User: A leucine on a loop of the bacterial LexA repressor is held by this nanobody through both its backbone and its side chain. Here is the pair.

Target: MAKVSHSAKAFTPKQGQYLAFIDAYTRVHRRPPAEWEMQRHFGVTPPSVHQMVLTLERAGLIRRQPGSPRSIEVLVPPDQLPVLEIPNQSVKTSVSRY

Starting nanobody: QVQLVESGGGSVQAGGSLRLSCAASGSTSSISSYGWFRQAPGKEREGVAALLVSDGKAYYANSVKGRFTVSLDNAKNTVYLQMNSLKPEDTALYYCAAGVLPRVVTFYEGFYSYWGQGTQVTVSA

Predicted starting complex, target first:
């Protein structure tokens, strides 16, 4: 029965966008983004970004050092990351999940 | 290295249209995405429209959706911004930008390696 998750660690489309951003930012700047850069890119509030970071960490998708900005390390292999797209809002979509 | 040259700016009355062009030259095969940004006096520069070269998919800021269209003539390495139903709030210096990161399209300025000098668009009431 389908109780087994698979293929690496599954993530939602929104989580995938955060992972792709962190990866691209790190490659360009040779250091991870701080949370404020994610706030700016995704157009969301500081608590929303922080909650997403905690969610990604609990899911095993990133590693970080609490209290240390710019410490996020993406644990998903690069070939499993989605295209980084500009965030958009669908009208009344089903759910945005962290 | 890539050079970008914008053109097509000017003055127009509200409700009018303008078409901006951005001609890319140099190592253009390295370009993975194009972006249009704008900066109004006293404001931060903001993304307006962007395009991923590999599939031609276009992205827009909410403030311009339905009025602006970004397109690419890949043979001429020229990206366009068709601006219709212009409003005074669209008055700004418009910049073309090009990025080389594969599979990335964004309004984050830091992912763009090349920038044009900008072309002024002024929309009078």
């Amino acid at each position: 029965m389908a109780k087994v998750s698979h293929s690496a660690k599954a993530f939602t489309p929104k989580q995938g966008q955060y992972l792709a951003f962190i990866d691209a930012y790190t490659r360009v700047h040779r250091r991870p983004p701080a949370e404020w850069e994610m706030q700016r890119h995704f157009g969301v509030t500081p608590p929303s970004v922080h909650q997403m970071v905690l969610t990604l960490e609990r899911a095993g998708l990133i590693r970080r050092q609490p209290g240390s900005p710019r410490s996020i390390e993406v644990l998903v292999p690069p070939d499993q990351l989605p295209v980084l797209e500009i965030p958009n809002q669908s009208v009344k979509t089903s759910v945005s999940r962290y | 290295q890539v050079q970008l040259v914008e053109s097509g700016g000017g003055s127009v009355q509200a409700g009018g249209s303008l078409r901006l062009s951005c001609a890319a030259s140099g190592s253009t095969s390295s370009i993975s995405s194009y972006g249009w940004f704008r900066q109004a006096p006293g404001k931060e520069r903001e993304g307006v429209a962007a395009l991923l070269v590999s599939d031609g998919k276009a992205y827009y800021a909410n403030s311009v959706k339905g009025r602006f269209t970004v397109s690419l003539d890949n043979a001429k390495n020229t990206v366009y911004l068709q601006m219709n139903s212009l409003k005074p709030e669209d008055t700004a210096l418009y910049y073309c930008a090009a990025g080389v990161l594969p599979r990335v399209v964004t309004f984050y300025e830091g992912f763009y390696s090349y920038w044009g000098q900008g072309t002024q668009v002024t929309v009078s009431a």

How do they fit together?

Model: That is the target's Leu84, in a loop running through Leu81, Val83, Glu85 and Ile86. Nearby helices present Phe21, Ala24, Tyr25, Val28 and His41. The nanobody's CDR3 spans both surfaces, while CDR2 meets the loop. All structures and binding effects here are computed, not measured. Numbering is sequential along each chain rather than by an antibody scheme, and each variant is compared with the working design, the best so far.

User: In the binder's CDR3, Phe107 rests on the target's Ile86, and Phe111 on Phe21, Ala24, Tyr25, Val28 and Leu84. Would F107G/F111H be a gain or a loss?

Model: A large predicted loss, with no reliable binding arrangement. Removing one ring and making the other polar probably leaves greasy target surface poorly covered.

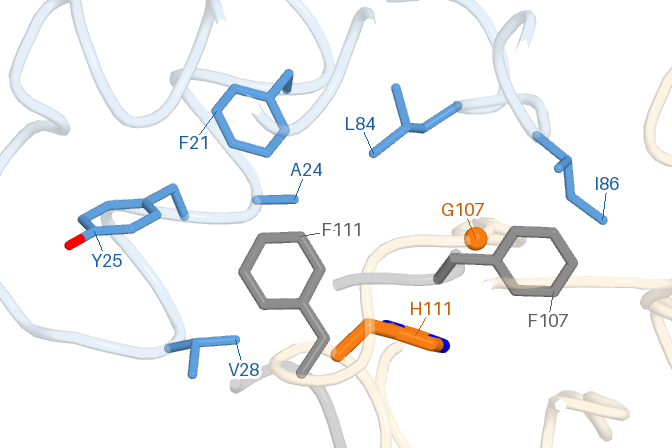
F107G/F111H near the target's Phe21, Tyr25 and Ile86, with old side chains gray, new ones orange and target residues blue. These views use one predicted model apiece and draw its polar contacts as dashes; the text counts only contacts that most of the models share.

User: The binder's Tyr59, in CDR2, lies against Glu85 and Ile86, and its Gly110 grazes Val28. Can I order Y59F/G110Y without losing binding?

Model: No, predicted binding drops, and the placement becomes uncertain. The missing hydroxyl could matter, as could crowding where glycine sat.

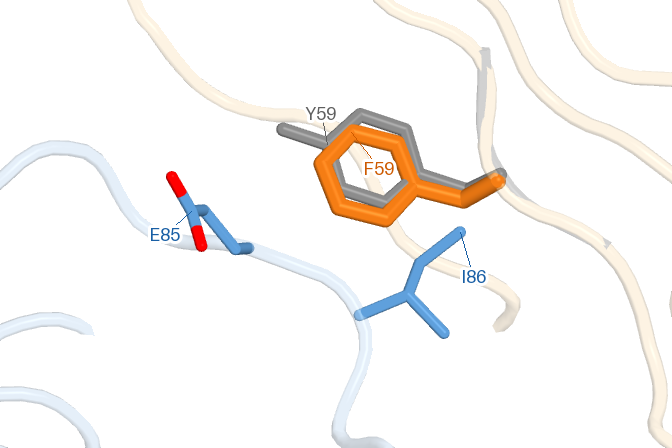
Y59F, overlaid on the working design's pose, by the target's Glu85 and Ile86.

User: The binder's Arg103 hydrogen-bonds to Leu81's backbone and touches Val83; it and Val105 pair backbones with Leu84. Phe111 covers the helical patch. Is R103T/V105Y/F111R positive, negative or null?

Model: Strongly negative in the prediction, with no dependable fit. Putting a charge into that hydrophobic patch is one plausible cause among several.

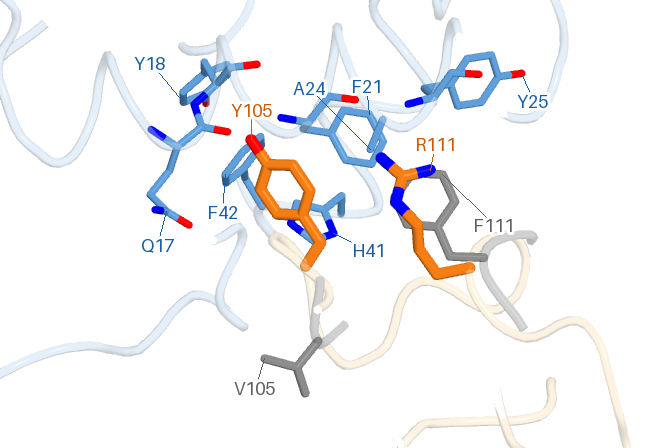
V105Y/F111R, overlaid on the working design's pose, near the target's Phe21, Tyr25 and His41.

User: Beside the binder's Arg103, which holds the loop, Val104 contacts Leu84 and Thr106 brushes His41 and Ile86. Verdict on R103Q/V104P/T106N?

Model: Predicted to be very detrimental, leaving the docking unresolved. Proline may distort the stretch that pairs with the target's backbone.

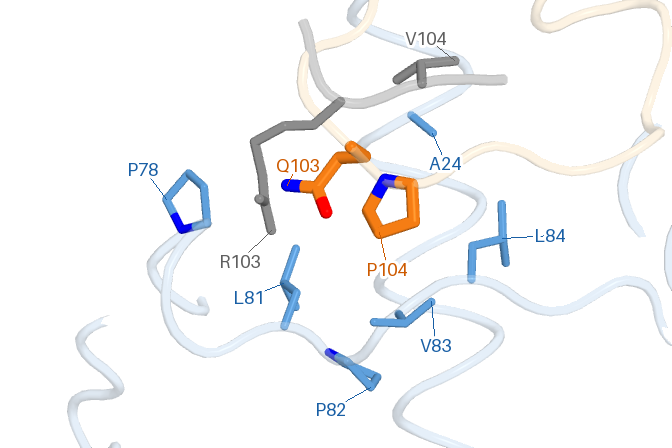
R103Q/V104P near the target's Leu81, Val83 and Leu84.

User: Would R103Y alone, replacing the arginine that meets Leu81, Val83 and Leu84, be a gain or a loss?

Model: A predicted loss, and no trustworthy pose emerges. Tyrosine could still pair backbones, so arginine's long, hydrogen-donating side chain probably matters.

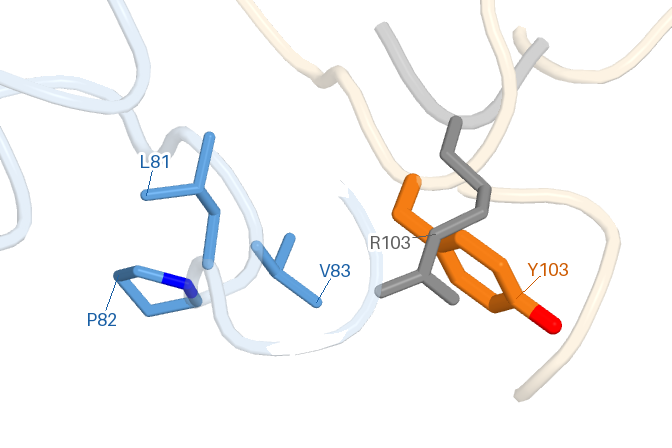
R103Y beside the target's Leu81, Pro82 and Val83.

User: The binder's Leu101 leans on Val28, while Pro102 and Glu109 have no lasting contacts. Can I safely order L101N/P102K/E109P?

Model: No, expected binding falls sharply, and the model cannot settle the complex. Asparagine suits a valine neighbor poorly, and moving prolines may reshape CDR3.

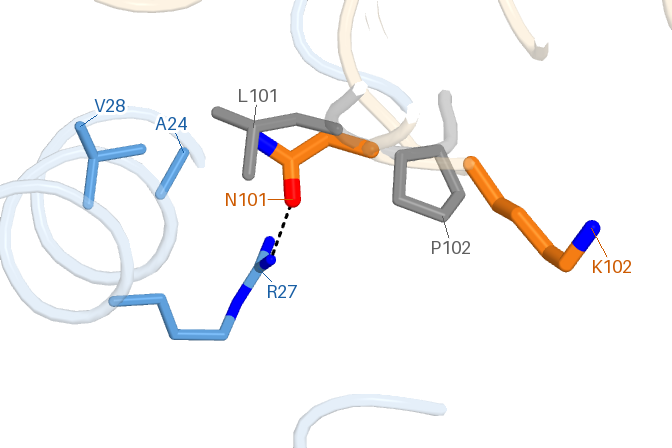
L101N/P102K near the target's Ala24, Arg27 and Val28.

User: In CDR2, Leu52 just reaches Val83 and Asp55 makes no regular contact. Is L52R/D55N positive, negative or null?

Model: Strongly positive in the prediction, so this becomes the working design. Arg52 settles against Val83, Asn55 stays clear, and the binder's Val105 adds a backbone hydrogen bond with Ile86. Both replacements make CDR2 more positive, which may suit the target's acidic Glu85, but their contributions cannot be separated.

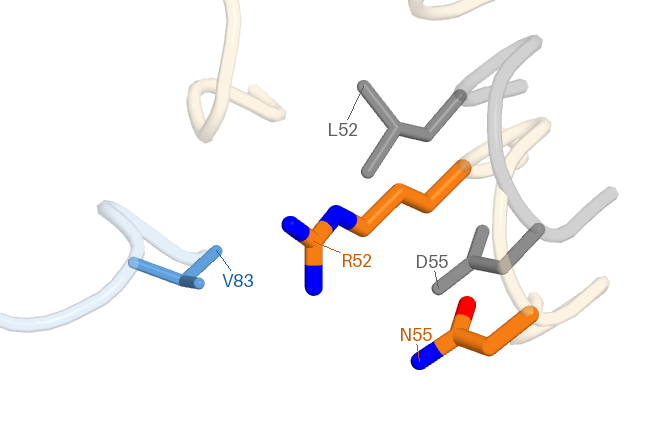
L52R/D55N near the target's Val83.

User: The binder's Val105 now pairs backbones with Leu84 and Ile86. Verdict on V105T?

Model: Highly detrimental, as modelled. The Ile86 bond disappears, although Arg52 gains a salt bridge to Glu85. Threonine has nearly valine's shape, so its polarity probably unsettles the pairing.

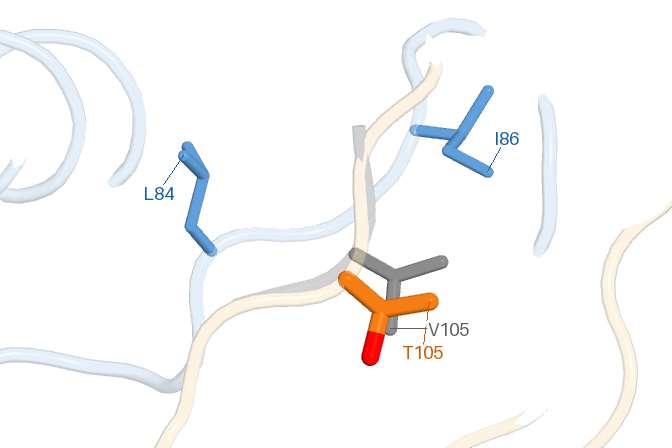
V105T beside the target's Leu84 and Ile86.

User: With Leu101 on the target's Val28 and Phe107 on its Ile86, would L101V/F107Y be a gain or a loss?

Model: A large predicted loss. Both new residues keep the same partners, so the contacts do not explain it.

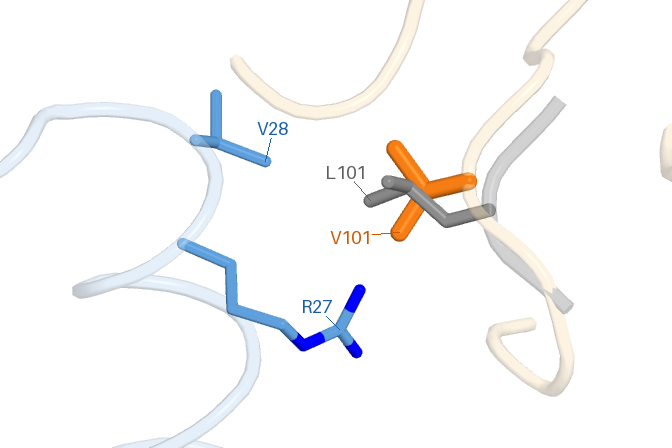
L101V beside the target's Arg27 and Val28.

User: Can I safely order L101V/E109P, shortening the leucine on Val28 and replacing a glutamate with no stable partner?

Model: No, predicted binding drops. Val101 keeps Val28, Pro109 stays free, and Val105 gains side-chain contact with Ile86. Proline might strain CDR3, but the contacts reveal no cause.

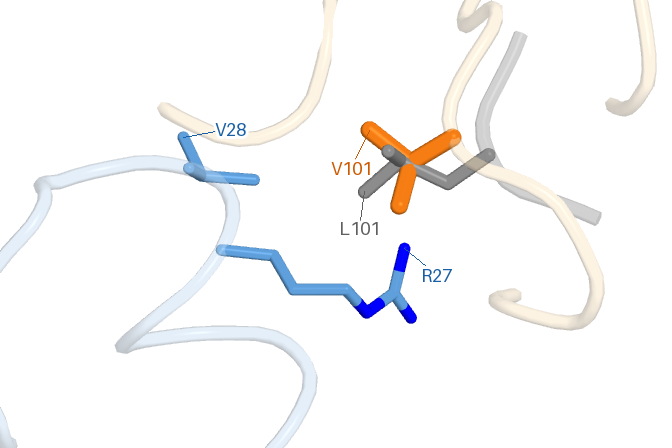
L101V near the target's Arg27 and Val28.

User: Phe107 still meets Ile86, and Phe111 the helical patch and Leu84. Is F107Y/F111L positive, negative or null?

Model: Negative, by prediction. Tyr107 keeps Ile86, while Leu111 holds the patch but loses Leu84, and the binder's Tyr108 loses its hydrogen bond to His29. Those losses may outweigh the new contacts of Leu101 with Ala24, Val105 with Ile86 and Thr106 with His41.

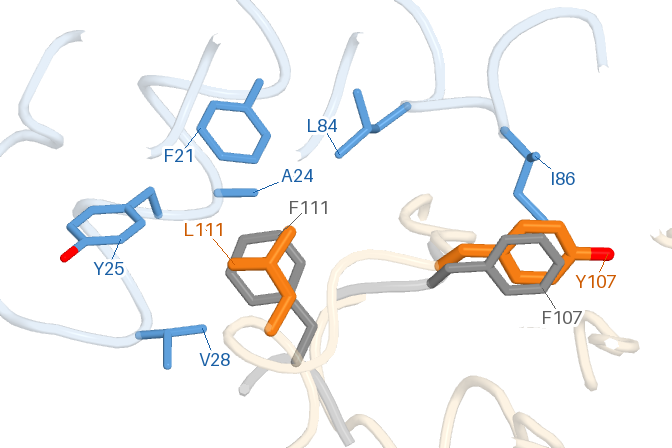
F107Y/F111L near the target's Phe21, Tyr25, Leu84 and Ile86.

User: Verdict on L101V/F107Y/F111L, changing the residues on Val28, Ile86 and the helical patch together?

Model: Predicted to be beneficial, and all three enter the working design. The pose shifts: Val101 touches Ala24 and Val28, Tyr107 keeps Ile86, and Leu111 covers the patch without Leu84. Tyr108 gives up its His29 bond and reaches Phe21, Thr106 hydrogen-bonds to His41, and Val105 presses on Ile86. Since both pairs tried from this trio fare worse, shrinking positions 101 and 111 together may let CDR3 reseat.

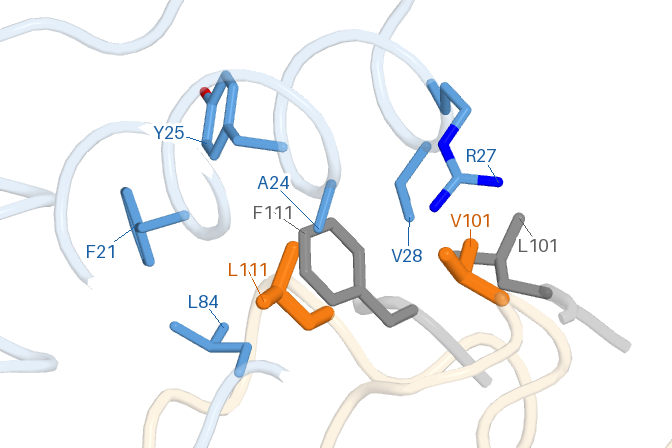
L101V/F111L near the target's Phe21, Ala24, Tyr25 and Val28.

User: The binder's Tyr108 now sits among Phe21, Tyr25, Glu37, Arg40 and His41; Leu51 and Asn55 lack lasting contacts. Would L51F/N55E/Y108L be a gain or a loss?

Model: A heavy predicted loss, with no credible placement. Leucine may fill tyrosine's partly polar pocket poorly, and Glu55 returns negative charge to CDR2.

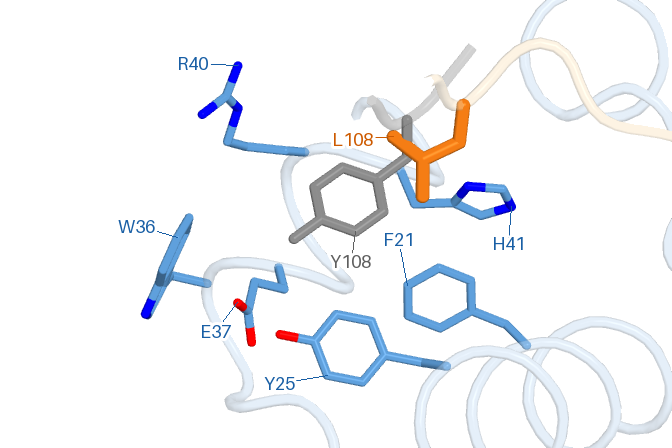
Y108L among the target's Phe21, Tyr25, Trp36 and His41.

User: Arg52 rests on Val83, and Tyr108 fills that pocket. Can I safely order R52H/Y108N?

Model: No, binding is expected to drop. His52 loses Val83, and Asn108 keeps only His41, now with a hydrogen bond. Tyr59 lets go of Glu85, and Val101 moves from Val28 to Arg27. Both replacements seem too short to preserve the fit.

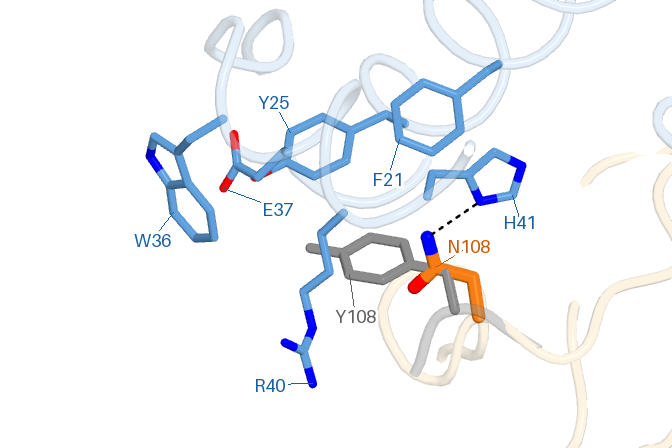
Y108N near the target's Tyr25, Glu37, Arg40 and His41.

User: Gly99, in CDR3, has no consistent target contact. Is G99I positive, negative or null?

Model: Positive in the prediction, and it joins the working design. Ile99 stays off the target too, and Val101 loses Ala24, so contacts do not explain the gain. Isoleucine may stiffen the base of CDR3.

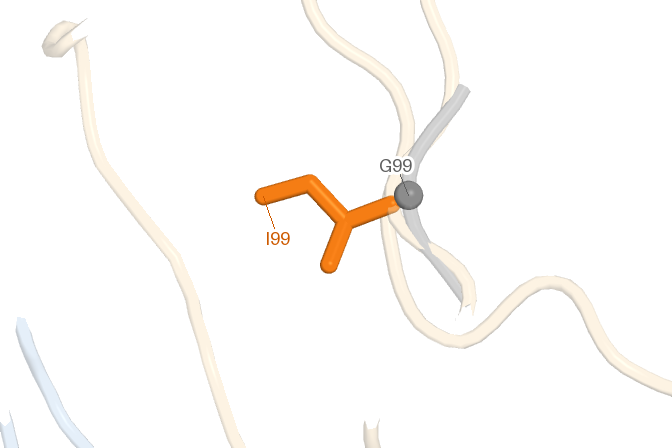
G99I, with no target residue close enough to draw.

User: The binder's Tyr59 hydrogen-bonds to Glu85 and touches Ile86, while Val105 pairs with Leu84 and Ile86. Verdict on Y59R/V105W?

Model: Very detrimental, as computed. Arg59 leaves Glu85 and bonds to Ile86's backbone. Trp105 keeps the pairing and adds Glu85, which also forms a salt bridge with Arg52. Losing tyrosine's grip or accommodating tryptophan's bulk may cost more than these contacts repay.

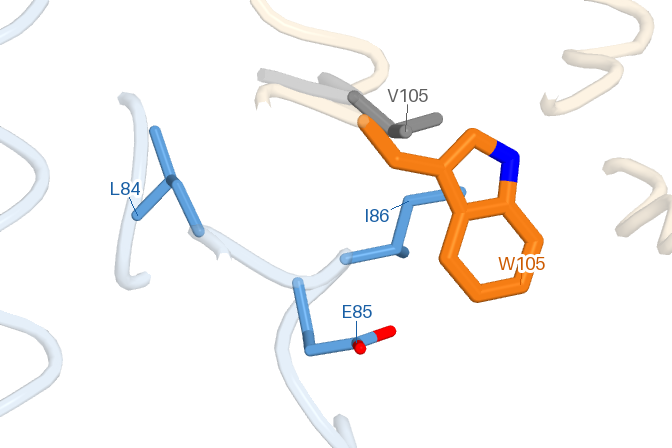
V105W beside the target's Leu84, Glu85 and Ile86.

User: The binder's Ser54 has no regular partner, Tyr107 lies on Ile86, and Ser113 skims Val28. Would S54G/Y107W/S113D be a gain or a loss?

Model: A large predicted loss. Their contacts stay much the same and Val105 adds Glu85, leaving the drop unexplained.

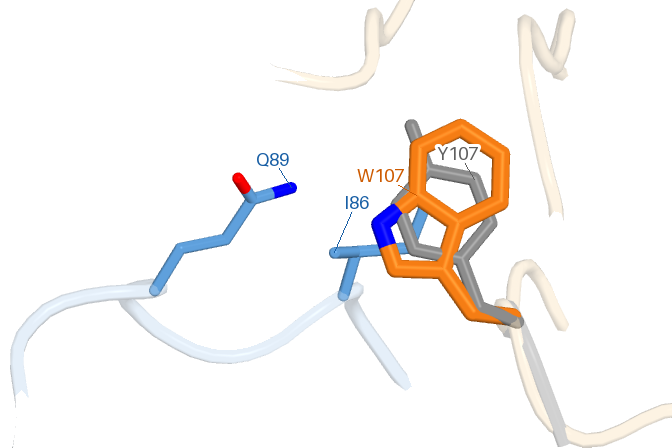
Y107W near the target's Ile86 and Gln89.

User: Arg52 touches Val83, Leu111 the helical patch, and Ser113 the edge of Val28. Can I safely order R52P/L111Y/S113N?

Model: No, predicted binding falls steeply, and no convincing arrangement remains. Proline may deform CDR2, and tyrosine may be too large or polar for the patch.

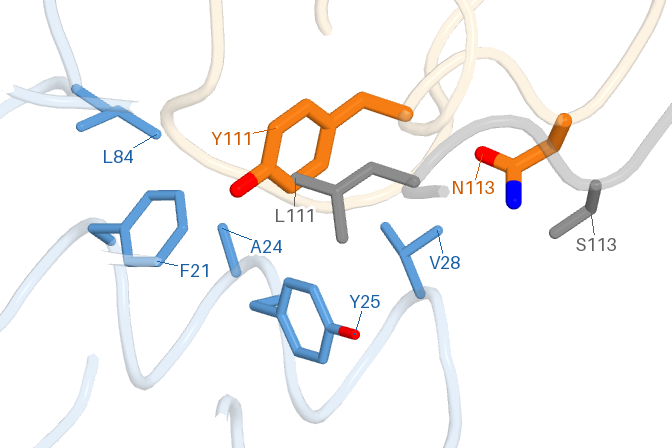
L111Y/S113N near the target's Phe21, Tyr25 and Val28.

User: With Arg52 on Val83 and Tyr59 on Glu85 and Ile86, is R52G/Y59F positive, negative or null?

Model: Strongly negative in the prediction. Gly52 loses Val83, and Phe59, lacking the hydroxyl, keeps only Ile86. Together they probably loosen CDR2's hold on the target's loop.

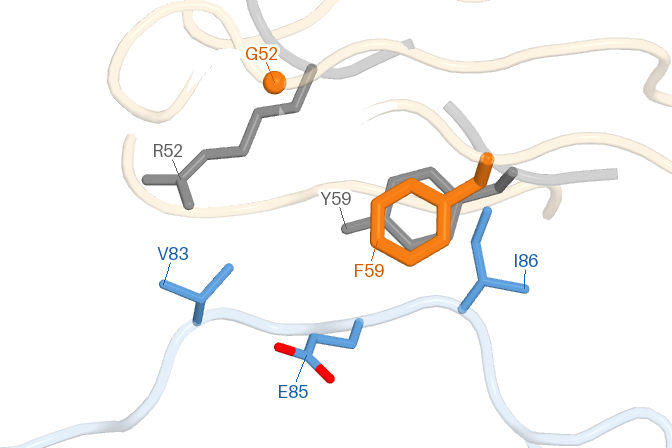
R52G/Y59F near the target's Val83, Glu85 and Ile86.

User: Which design comes out best, and what does this target want?

Model: The design carrying L52R/D55N/G99I/L101V/F107Y/F111L, which has a confidently modelled interface and is predicted to bind far better than the start.

Final nanobody: QVQLVESGGGSVQAGGSLRLSCAASGSTSSISSYGWFRQAPGKEREGVAALRVSNGKAYYANSVKGRFTVSLDNAKNTVYLQMNSLKPEDTALYYCAAIVVPRVVTYYEGLYSYWGQGTQVTVSA

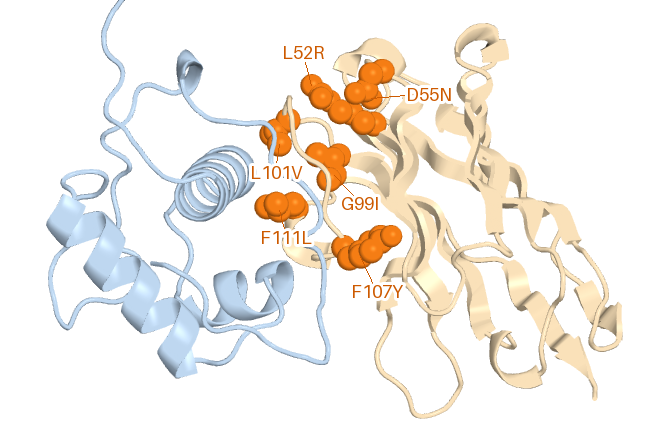
The final complex, with the target pale blue, the binder pale orange and side chains that differ from the start as orange spheres.

Along the target's loop, the predictions favor backbone pairing from binder positions 103 and 105 to Leu84 and Ile86. They favor arginine at 103 to reach Leu81, compact nonpolar valines at 104 and 105, and tyrosine at 107 over Ile86. From CDR2, they favor long Arg52 against Val83, tried alongside neutral Asn55, and Tyr59 with its hydroxyl on Glu85.

On the helices, they favor Tyr108 in the mixed aromatic and polar pocket, Thr106 bonding to His41, and the aliphatic Val101 and Leu111 around Val28, introduced together with Tyr107. Gly110's backbone bonds to His29, and Ile99 appears to help without touching the target.

The predictions argue most directly against threonine at 105 and tyrosine at 103. Less certainly, since these come in combinations, they discourage polar residues at 111, smaller residues at 52 or 108, tryptophan at 105 or 107, and new prolines in the binding loops.